Engineer: The target is the YcgL domain-containing protein D6721_03960 from Gammaproteobacteria, possibly just one domain of it: MVAGAPGWPGDVRGRREAVTEPAEARLQCVVYKGRRHPDVYLYLREGAAFTCVPEGLLRALGPLEAVLHLELHPGRRLAQADVRQVLHQLRTQGYYLQLPPQKTSL

The starting binder is this nanobody: EVQLVESGGGLVQTGGSLRLSCTASGSLSRFVLMGWYRQVPGTQYELVAGIILLGYTVYEDSVKGRFTISRDNAKNTLYLQMNSLKPEDTGMYYCAGEGRIKGLISWGQGTQVTVSS

Backbone model:
């Protein structure tokens, strides 16, 4: 059986209306990968046009391929990003750009 | 309304090197993409080299291995080191920066690079 079955301890409270994750806090987006730079991901709010993305950035990424459809909300955990920052940028500018982790010294 | 000022263009022989500089009147961190564009006579502008969010570098295929983009954040300056220059690299080179919001683009006035045979 999978996580989320009856009796699942972690998400039962998180999926109910107890957390202020109301419907207005949720956002649908599509994640794209640029063929010229496949380690860079572009999140685009569903319904937003690519014209909200700076033209130079689109050209630099090359042809985009949709790779994932996501519903985001404040309780969602993302592997490489703070979901609240992602939601903010998607709401204010229509897109969010995820770079690979910065090179860090040892 | 960041101003960009380029320098470093000139005439050079095939196989030579030039270093372009672009100094901004404010912090480079305001740009989502900052880089160098060139216009070869009879063609459209092309991004030669760029830095995305001051951390991810991109290059046009024809310049990979020959050109290196870099920055000095303390001086608000972007550099393009151009090595092994070829006649086809001849053109007007522009420093440009795009803000996070569409339509916020700053361009320099351009600097001419001419590579003789």
């Amino acid at each position: 059986m999978v996580a989320g079955a009856p009796g699942w301890p972690g998400d039962v409270r998180g999926r109910r209306e107890a957390v202020t994750e109301p419907a207005e806090a949720r956002l649908q987006c599509v994640v794209y990968k640029g063929r010229r730079h496949p380690d860079v991901y572009l999140y685009l709010r569903e319904g937003a046009a690519f014209t909200c993305v700076p033209e130079g950035l689109l050209r630099a990424l090359g042809p985009l391929e949709a790779v994932l459809h996501l519903e985001l909300h404040p309780g969602r955990r993302l592997a490489q990003a703070d979901v609240r920052q992602v939601l903010h940028q998607l709401r204010t500018q229509g897109y969010y750009l995820q770079l690979p982790p910065q090179k860090t010294s040892l | 309304e960041v101003q960009l000022v380029e320098s470093g263009g000139g005439l050079v022989q095939t196989g030579g090197s030039l270093r372009l500089s672009c100094t901004a009147s404010g912090s480079l961190s305001r740009f989502v993409l900052m880089g160098w564009y060139r216009q070869v006579p009879g063609t459209q502008y092309e991004l030669v080299a760029g830095i995305i969010l001051l951390g991810y570098t991109v290059y046009e295929d024809s310049v990979k291995g020959r050109f290196t983009i870099s920055r000095d954040n303390a001086k608000n300056t972007l550099y393009l080191q151009m090595n092994s220059l070829k006649p086809e690299d001849t053109g007007m080179y522009y420093c440009a920066g795009e803000g996070r919001i569409k339509g916020l683009i700053s361009w320099g006035q351009g600097t001419q690079v001419t590579v003789s045979s």

How does it sit?

Analyst: The structures and binding changes here all come from computation, not measurement. Numbering is sequential along each chain. The binder's Val32 and Leu33, in CDR1, lie against target Pro54 and Gly56. In CDR2, Ile52 meets target Leu57, and Leu53 meets Leu97 and Leu99. Binder Tyr56 hydrogen-bonds to target His37 and Asp39 and also touches Val40, Leu99 and Pro100. Binder Val58 rests on His37, and Tyr59 makes a backbone hydrogen bond to target Arg36. In CDR3, Glu98 hydrogen-bonds to the backbone of the target's Glu55–Leu57 helical stretch, and Arg100 makes a backbone hydrogen bond to target Tyr95.

Engineer: Take that as the template, the best design so far. What is the expected effect of Arg100Phe with Ile105Thr, both in CDR3?

Analyst: They are expected to enhance binding, and both enter the template. Phe100 keeps the bond to target Tyr95, which evidently doesn't need arginine, while position 105 has no steady contact before or after. Binder Val32 shifts from target Pro54 to Leu57, Leu47 reaches Ala60, Glu98 settles against Gly56, and Tyr56 stops packing against Asp39. Neither mutation can be credited separately.

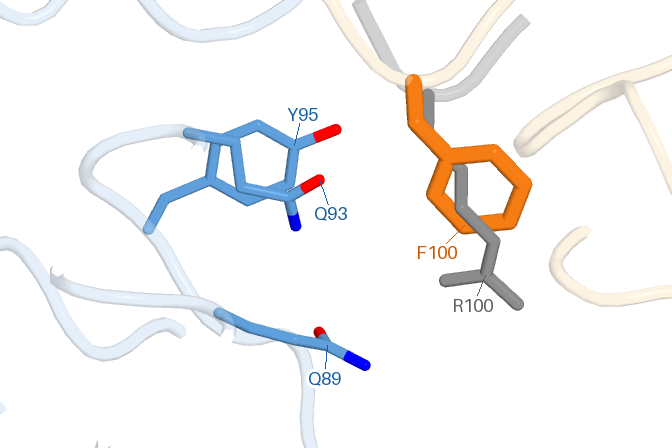
Arg100Phe near target Gln89, Gln93 and Tyr95, with the old side chain gray, the new one orange and target residues blue. In every panel, a dashed line is a polar contact in that particular model; some don't hold up in repeat predictions, and the text doesn't count them.

Engineer: If Tyr56Leu goes into CDR2, is the complex more or less stable?

Analyst: Less stable, as modelled, so the template stays. Leucine still touches target His37 and Leu99, but loses Val40, Pro100 and the hydrogen bonds to His37 and Asp39. It is shorter and has no polar tip, which probably explains the loss.

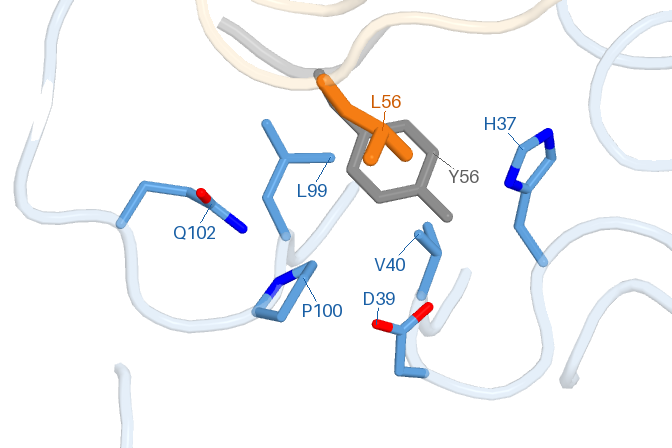
Tyr56Leu with target His37, Asp39, Val40, Leu99 and Pro100.

Engineer: Does the Phe100Trp variant bind less well than the template?

Analyst: Yes, far less well in the prediction. Phenylalanine has its backbone bond to target Tyr95, whereas the tryptophan variant finds no reliable pose. The wider double ring may fit badly, but no contacts show that.

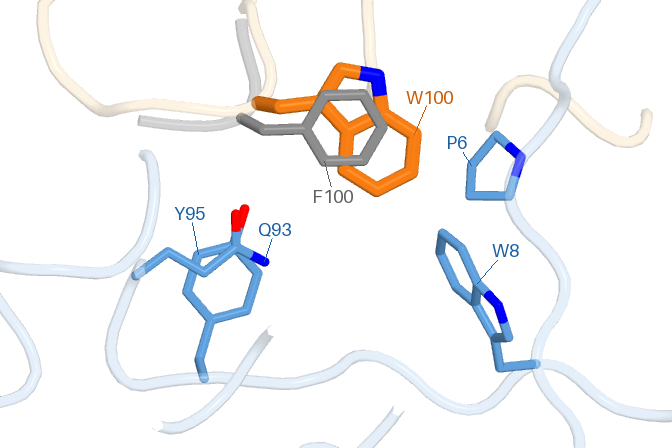
Phe100Trp with target Pro6, Trp8, Gln93 and Tyr95.

Engineer: What should Ile52Trp, in CDR2, do to binding?

Analyst: It is expected to diminish binding greatly. Isoleucine makes a nonpolar contact with Leu57 on the target helix, and with tryptophan the binder cannot be placed with confidence. The site may be shaped for a more compact side chain.

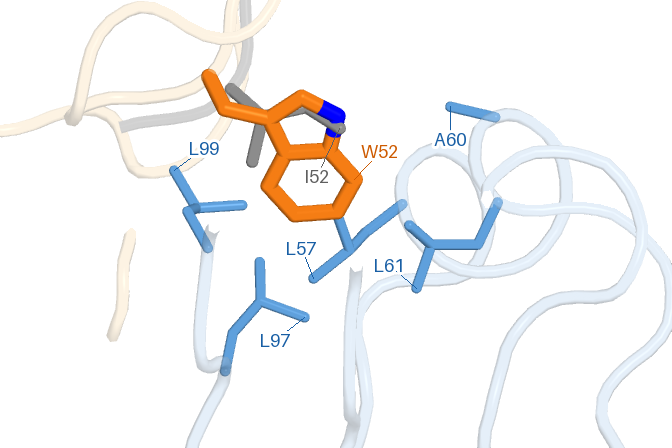
Ile52Trp overlaid on the template's pose, with target Leu57, Ala60, Leu61, Leu97 and Leu99.

Engineer: Would Ile52Phe make the complex more or less stable?

Analyst: Much less stable, by prediction, again without a dependable pose. Even a single flat ring seems a poor substitute for branched isoleucine against target Leu57.

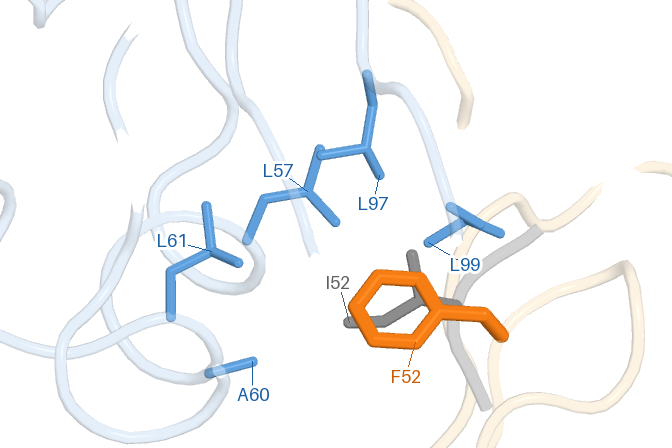
Ile52Phe with target Leu57, Ala60, Leu61, Leu97 and Leu99.

Engineer: Does Ile52Leu with Leu53Phe bind less well than the template?

Analyst: Yes, its predicted binding is far weaker. Binder residue 52 leaves target Leu57 for Leu97 and Leu99. Phe53 touches both of those, where the template's Leu53 touches only Leu99, and binder Leu54 also reaches Leu99. The added nonpolar contact apparently doesn't compensate, though this step cannot separate the mutations.

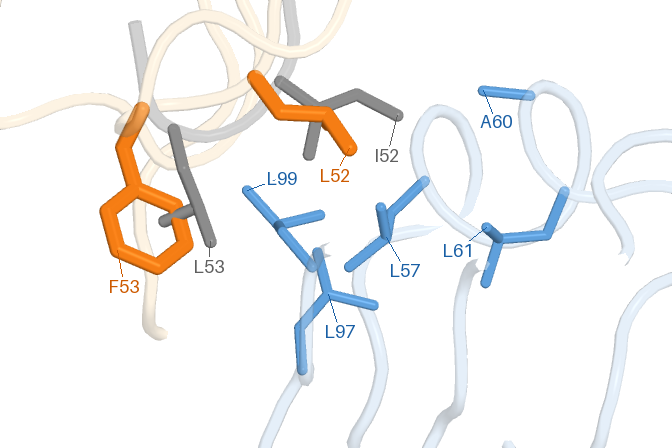
Ile52Leu and Leu53Phe with target Leu57, Leu97 and Leu99.

Engineer: What is the expected effect of Tyr56Ile?

Analyst: A large loss of binding is expected, and the pose becomes uncertain. Like leucine, isoleucine cannot supply tyrosine's side-chain hydrogen bonds to target His37 and Asp39. The contacts don't explain why it fares worse than leucine.

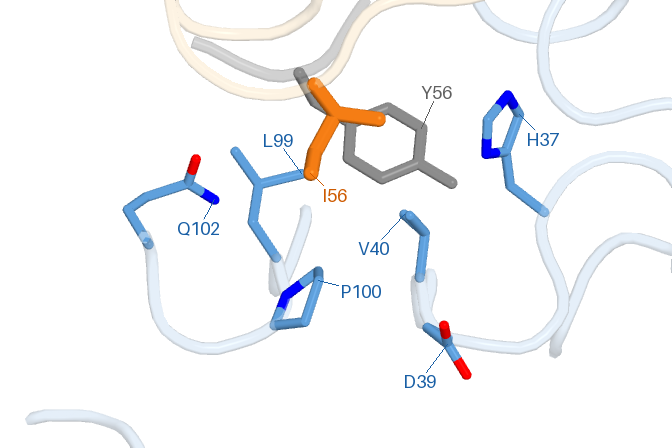
Tyr56Ile with target His37, Asp39, Val40, Leu99 and Pro100.

Engineer: With Val58Ala and Tyr59Thr in CDR2, is the complex more or less stable?

Analyst: It is computed to be far less stable, with no trustworthy pose. In the template, Val58 leans on target His37 and Tyr59 only grazes Arg36. Shrinking the valine could remove useful packing, but either mutation may be responsible.

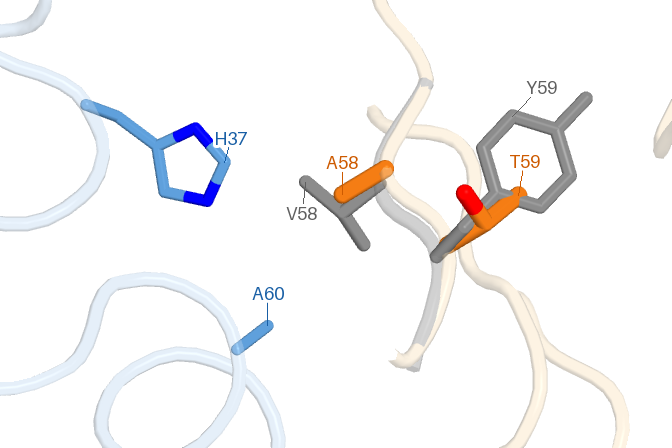
Val58Ala and Tyr59Thr overlaid on the template's pose, with target His37 and Ala60.

Engineer: Does Val32Phe, in CDR1, bind less well than the template?

Analyst: Yes, much less well as modelled. Valine sits against target Leu57, and the phenylalanine variant has no convincing placement. The ring may be too bulky beside the helix.

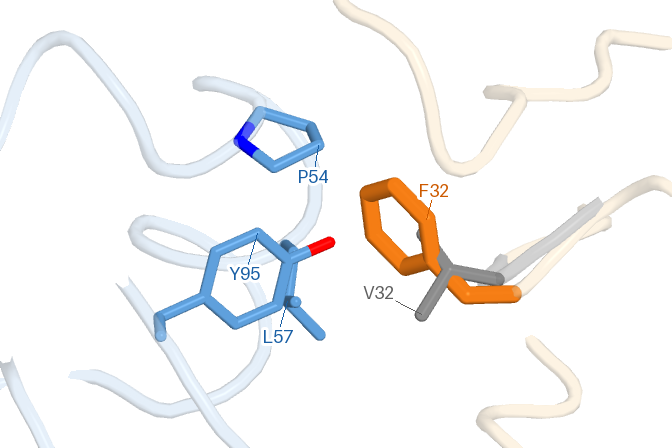
Val32Phe overlaid on the template's pose, with target Pro54, Leu57 and Tyr95.

Engineer: How is Tyr56Phe expected to affect binding?

Analyst: It is expected to diminish it sharply, leaving no reliable pose. Only the hydroxyl is removed, so the ring alone appears insufficient. Together with the leucine and isoleucine variants, this suggests that hydrogen bonding to target His37 and Asp39 matters.

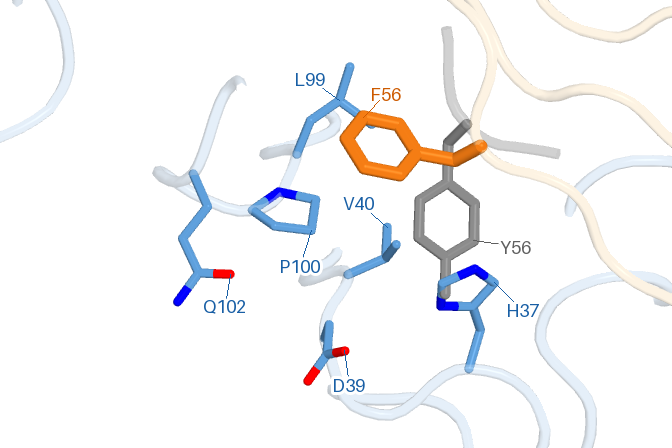
Tyr56Phe with target His37, Asp39, Val40, Leu99 and Pro100.

Engineer: If Ile52Leu goes in alone, is the complex more or less stable?

Analyst: Far less stable in the prediction, and the pose is unresolved. Leucine matches isoleucine in size but branches farther from the backbone, so the fit against target Leu57 probably depends on shape. This mutation could by itself account for the earlier result with Leu53Phe.

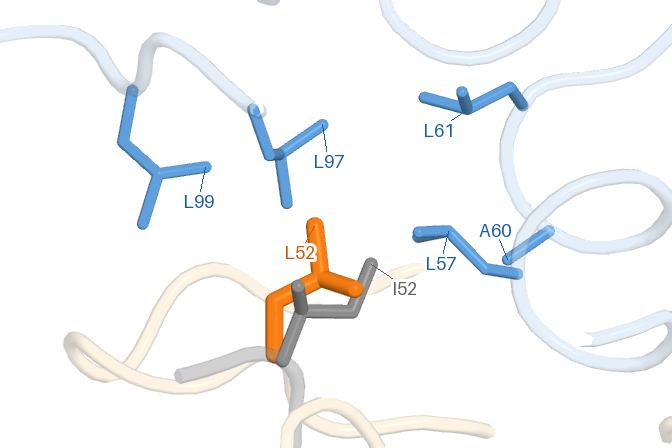
Ile52Leu with target Leu57, Ala60, Leu61, Leu97 and Leu99.

Engineer: Does Ile52His with Val58Leu bind less well than the template?

Analyst: Yes, it is predicted to bind far less well, with no credible pose. A polar ring replaces the binder's contact with target Leu57, and a longer side chain replaces its contact with His37. The other results at 52 make histidine a suspect, but Val58Leu isn't isolated.

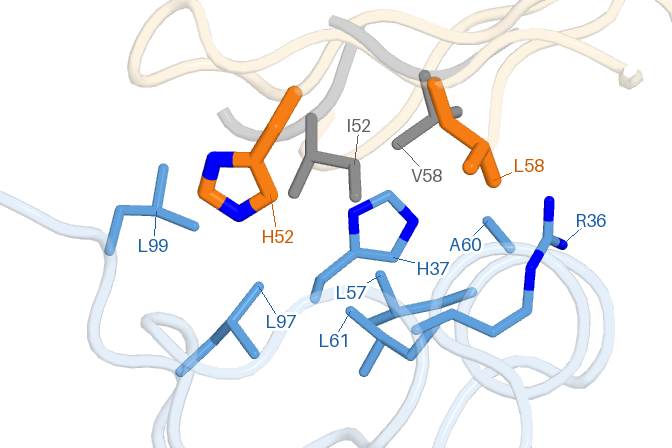
Ile52His and Val58Leu overlaid on the template's pose, with target Arg36, His37 and Leu57.

Engineer: What is the expected effect of Lys102Arg, in CDR3?

Analyst: It is expected to enhance binding, and it joins the template. Lysine has no lasting target contact. Arginine hydrogen-bonds to the backbone of target Thr51 and Val53, lies against Thr51 and Glu55, and forms a salt bridge with Glu55. Both are positive, so the gain probably comes from arginine's broad guanidinium group, which can donate hydrogen bonds to separate partners. Binder Val32 and Tyr56 also regain packing with target Pro54 and Asp39, respectively, while Leu47 leaves Ala60.

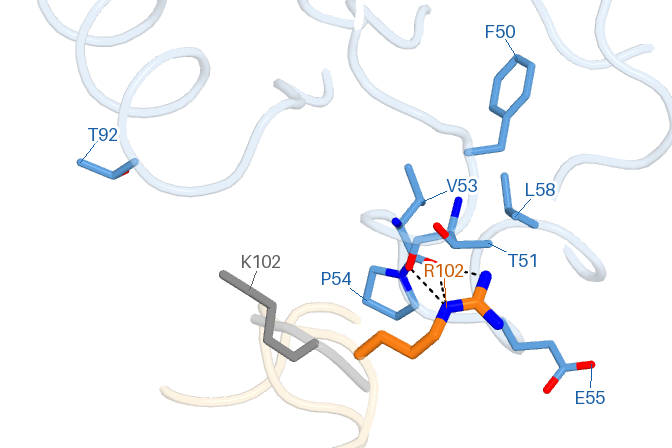
Lys102Arg with target Phe50, Thr51, Val53, Pro54 and Glu55.

Engineer: Would Arg102Tyr leave the complex more or less stable?

Analyst: Much less stable, as computed, and without a dependable pose. Tyrosine has no charge to pair with target Glu55, and its lone hydroxyl seems unlikely to replace the bonds to Thr51 and Val53.

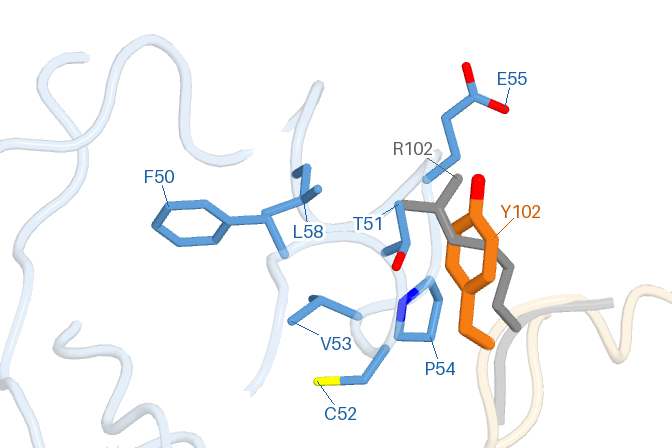
Arg102Tyr overlaid on the template's pose, with target Thr51, Val53 and Glu55.

Engineer: Does Leu33Trp, in CDR1, bind less well than the template?

Analyst: Yes, far less well by prediction, and its placement is uncertain. Leucine lies on target Gly56, which has no side chain and so allows a close approach to the helix. Tryptophan may be too large for that.

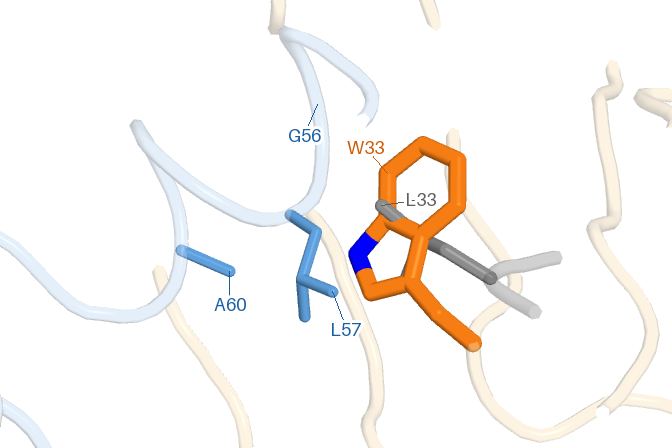
Leu33Trp with target Gly56, Leu57 and Ala60.

Engineer: What should Glu98Thr with Ile101Phe, both in CDR3, do to binding?

Analyst: They are expected to diminish it greatly. Thr98 still touches target Pro54 but loses glutamate's packing against Gly56 and its hydrogen bonds to the Gly56 and Leu57 backbone. Binder residue 101 goes from brushing target Pro54 to brushing Thr92 and Gln93. Binder Ile52 gains Leu99, but Arg102 lets go of Thr51 and Val53. A carboxylate suits the exposed backbone NH groups at the start of a helix, so its removal is a plausible cause, although Ile101Phe may contribute.

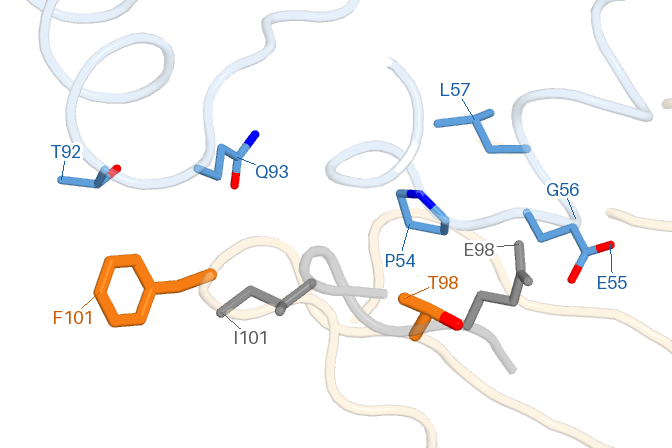
Glu98Thr and Ile101Phe with target Pro54, Gly56, Leu57, Thr92 and Gln93.

Engineer: If Gly55Ala goes into CDR2, is the complex more or less stable?

Analyst: More stable in the prediction, so it enters the template. Glycine only skims target Gln102, and alanine only skims Leu99, which hardly explains the gain. The methyl group might steady the loop next to binder Tyr56.

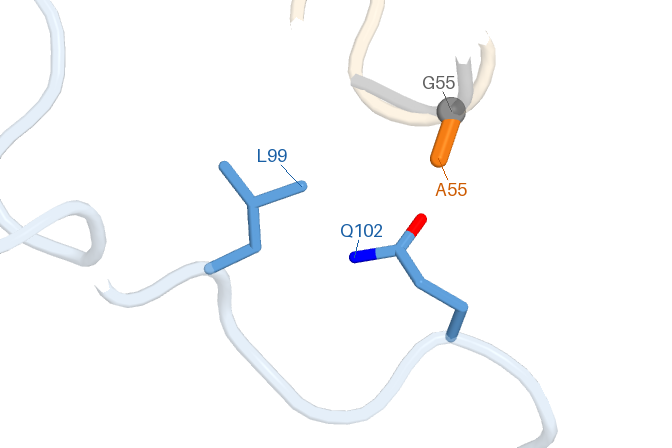
Gly55Ala with target Leu99 and Gln102.

Engineer: Which design is best overall?

Analyst: The one carrying Gly55Ala, Arg100Phe, Lys102Arg and Ile105Thr. It is predicted to bind far better than the start, with moderate confidence in the interface. Its sequence is: EVQLVESGGGLVQTGGSLRLSCTASGSLSRFVLMGWYRQVPGTQYELVAGIILLAYTVYEDSVKGRFTISRDNAKNTLYLQMNSLKPEDTGMYYCAGEGFIRGLTSWGQGTQVTVSS

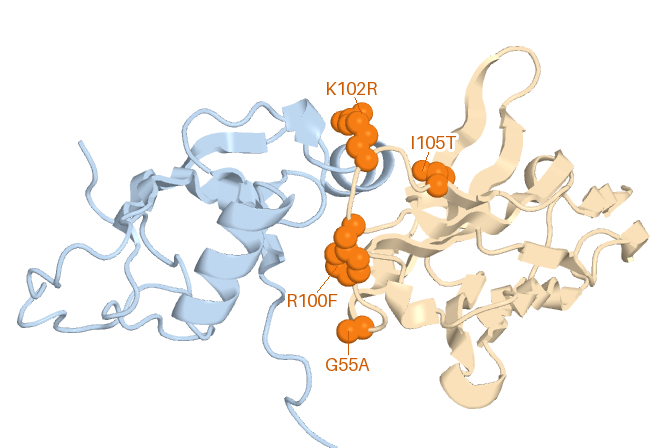
The whole final complex, with the target pale blue, the binder pale orange and the side chains that differ from the start as orange spheres.

Engineer: What does this target want from a binder?

Analyst: The predictions favor well-placed hydrogen bonds around compact nonpolar packing. The binder's polar anchors are Tyr56, with its hydroxyl, for target His37 and Asp39; Glu98 for the Gly56 and Leu57 backbone; and Arg102 for the Thr51 and Val53 backbone. Arg102's salt bridge to Glu55 is absent from the final model, so it is less certain.

For packing, they favor keeping binder Val32, Leu33 and especially Ile52 against the target's Pro54–Leu57 stretch. Leu53 against Leu97 and Leu99, and Val58 against His37, also stay, though neither is varied alone. Alanine is favored over glycine at binder position 55, and phenylalanine over tryptophan at 100, whose backbone bonds to target Tyr95. They disfavor aromatic rings at 32, 33, 52 and 102, even leucine at 52, and purely nonpolar side chains at 56.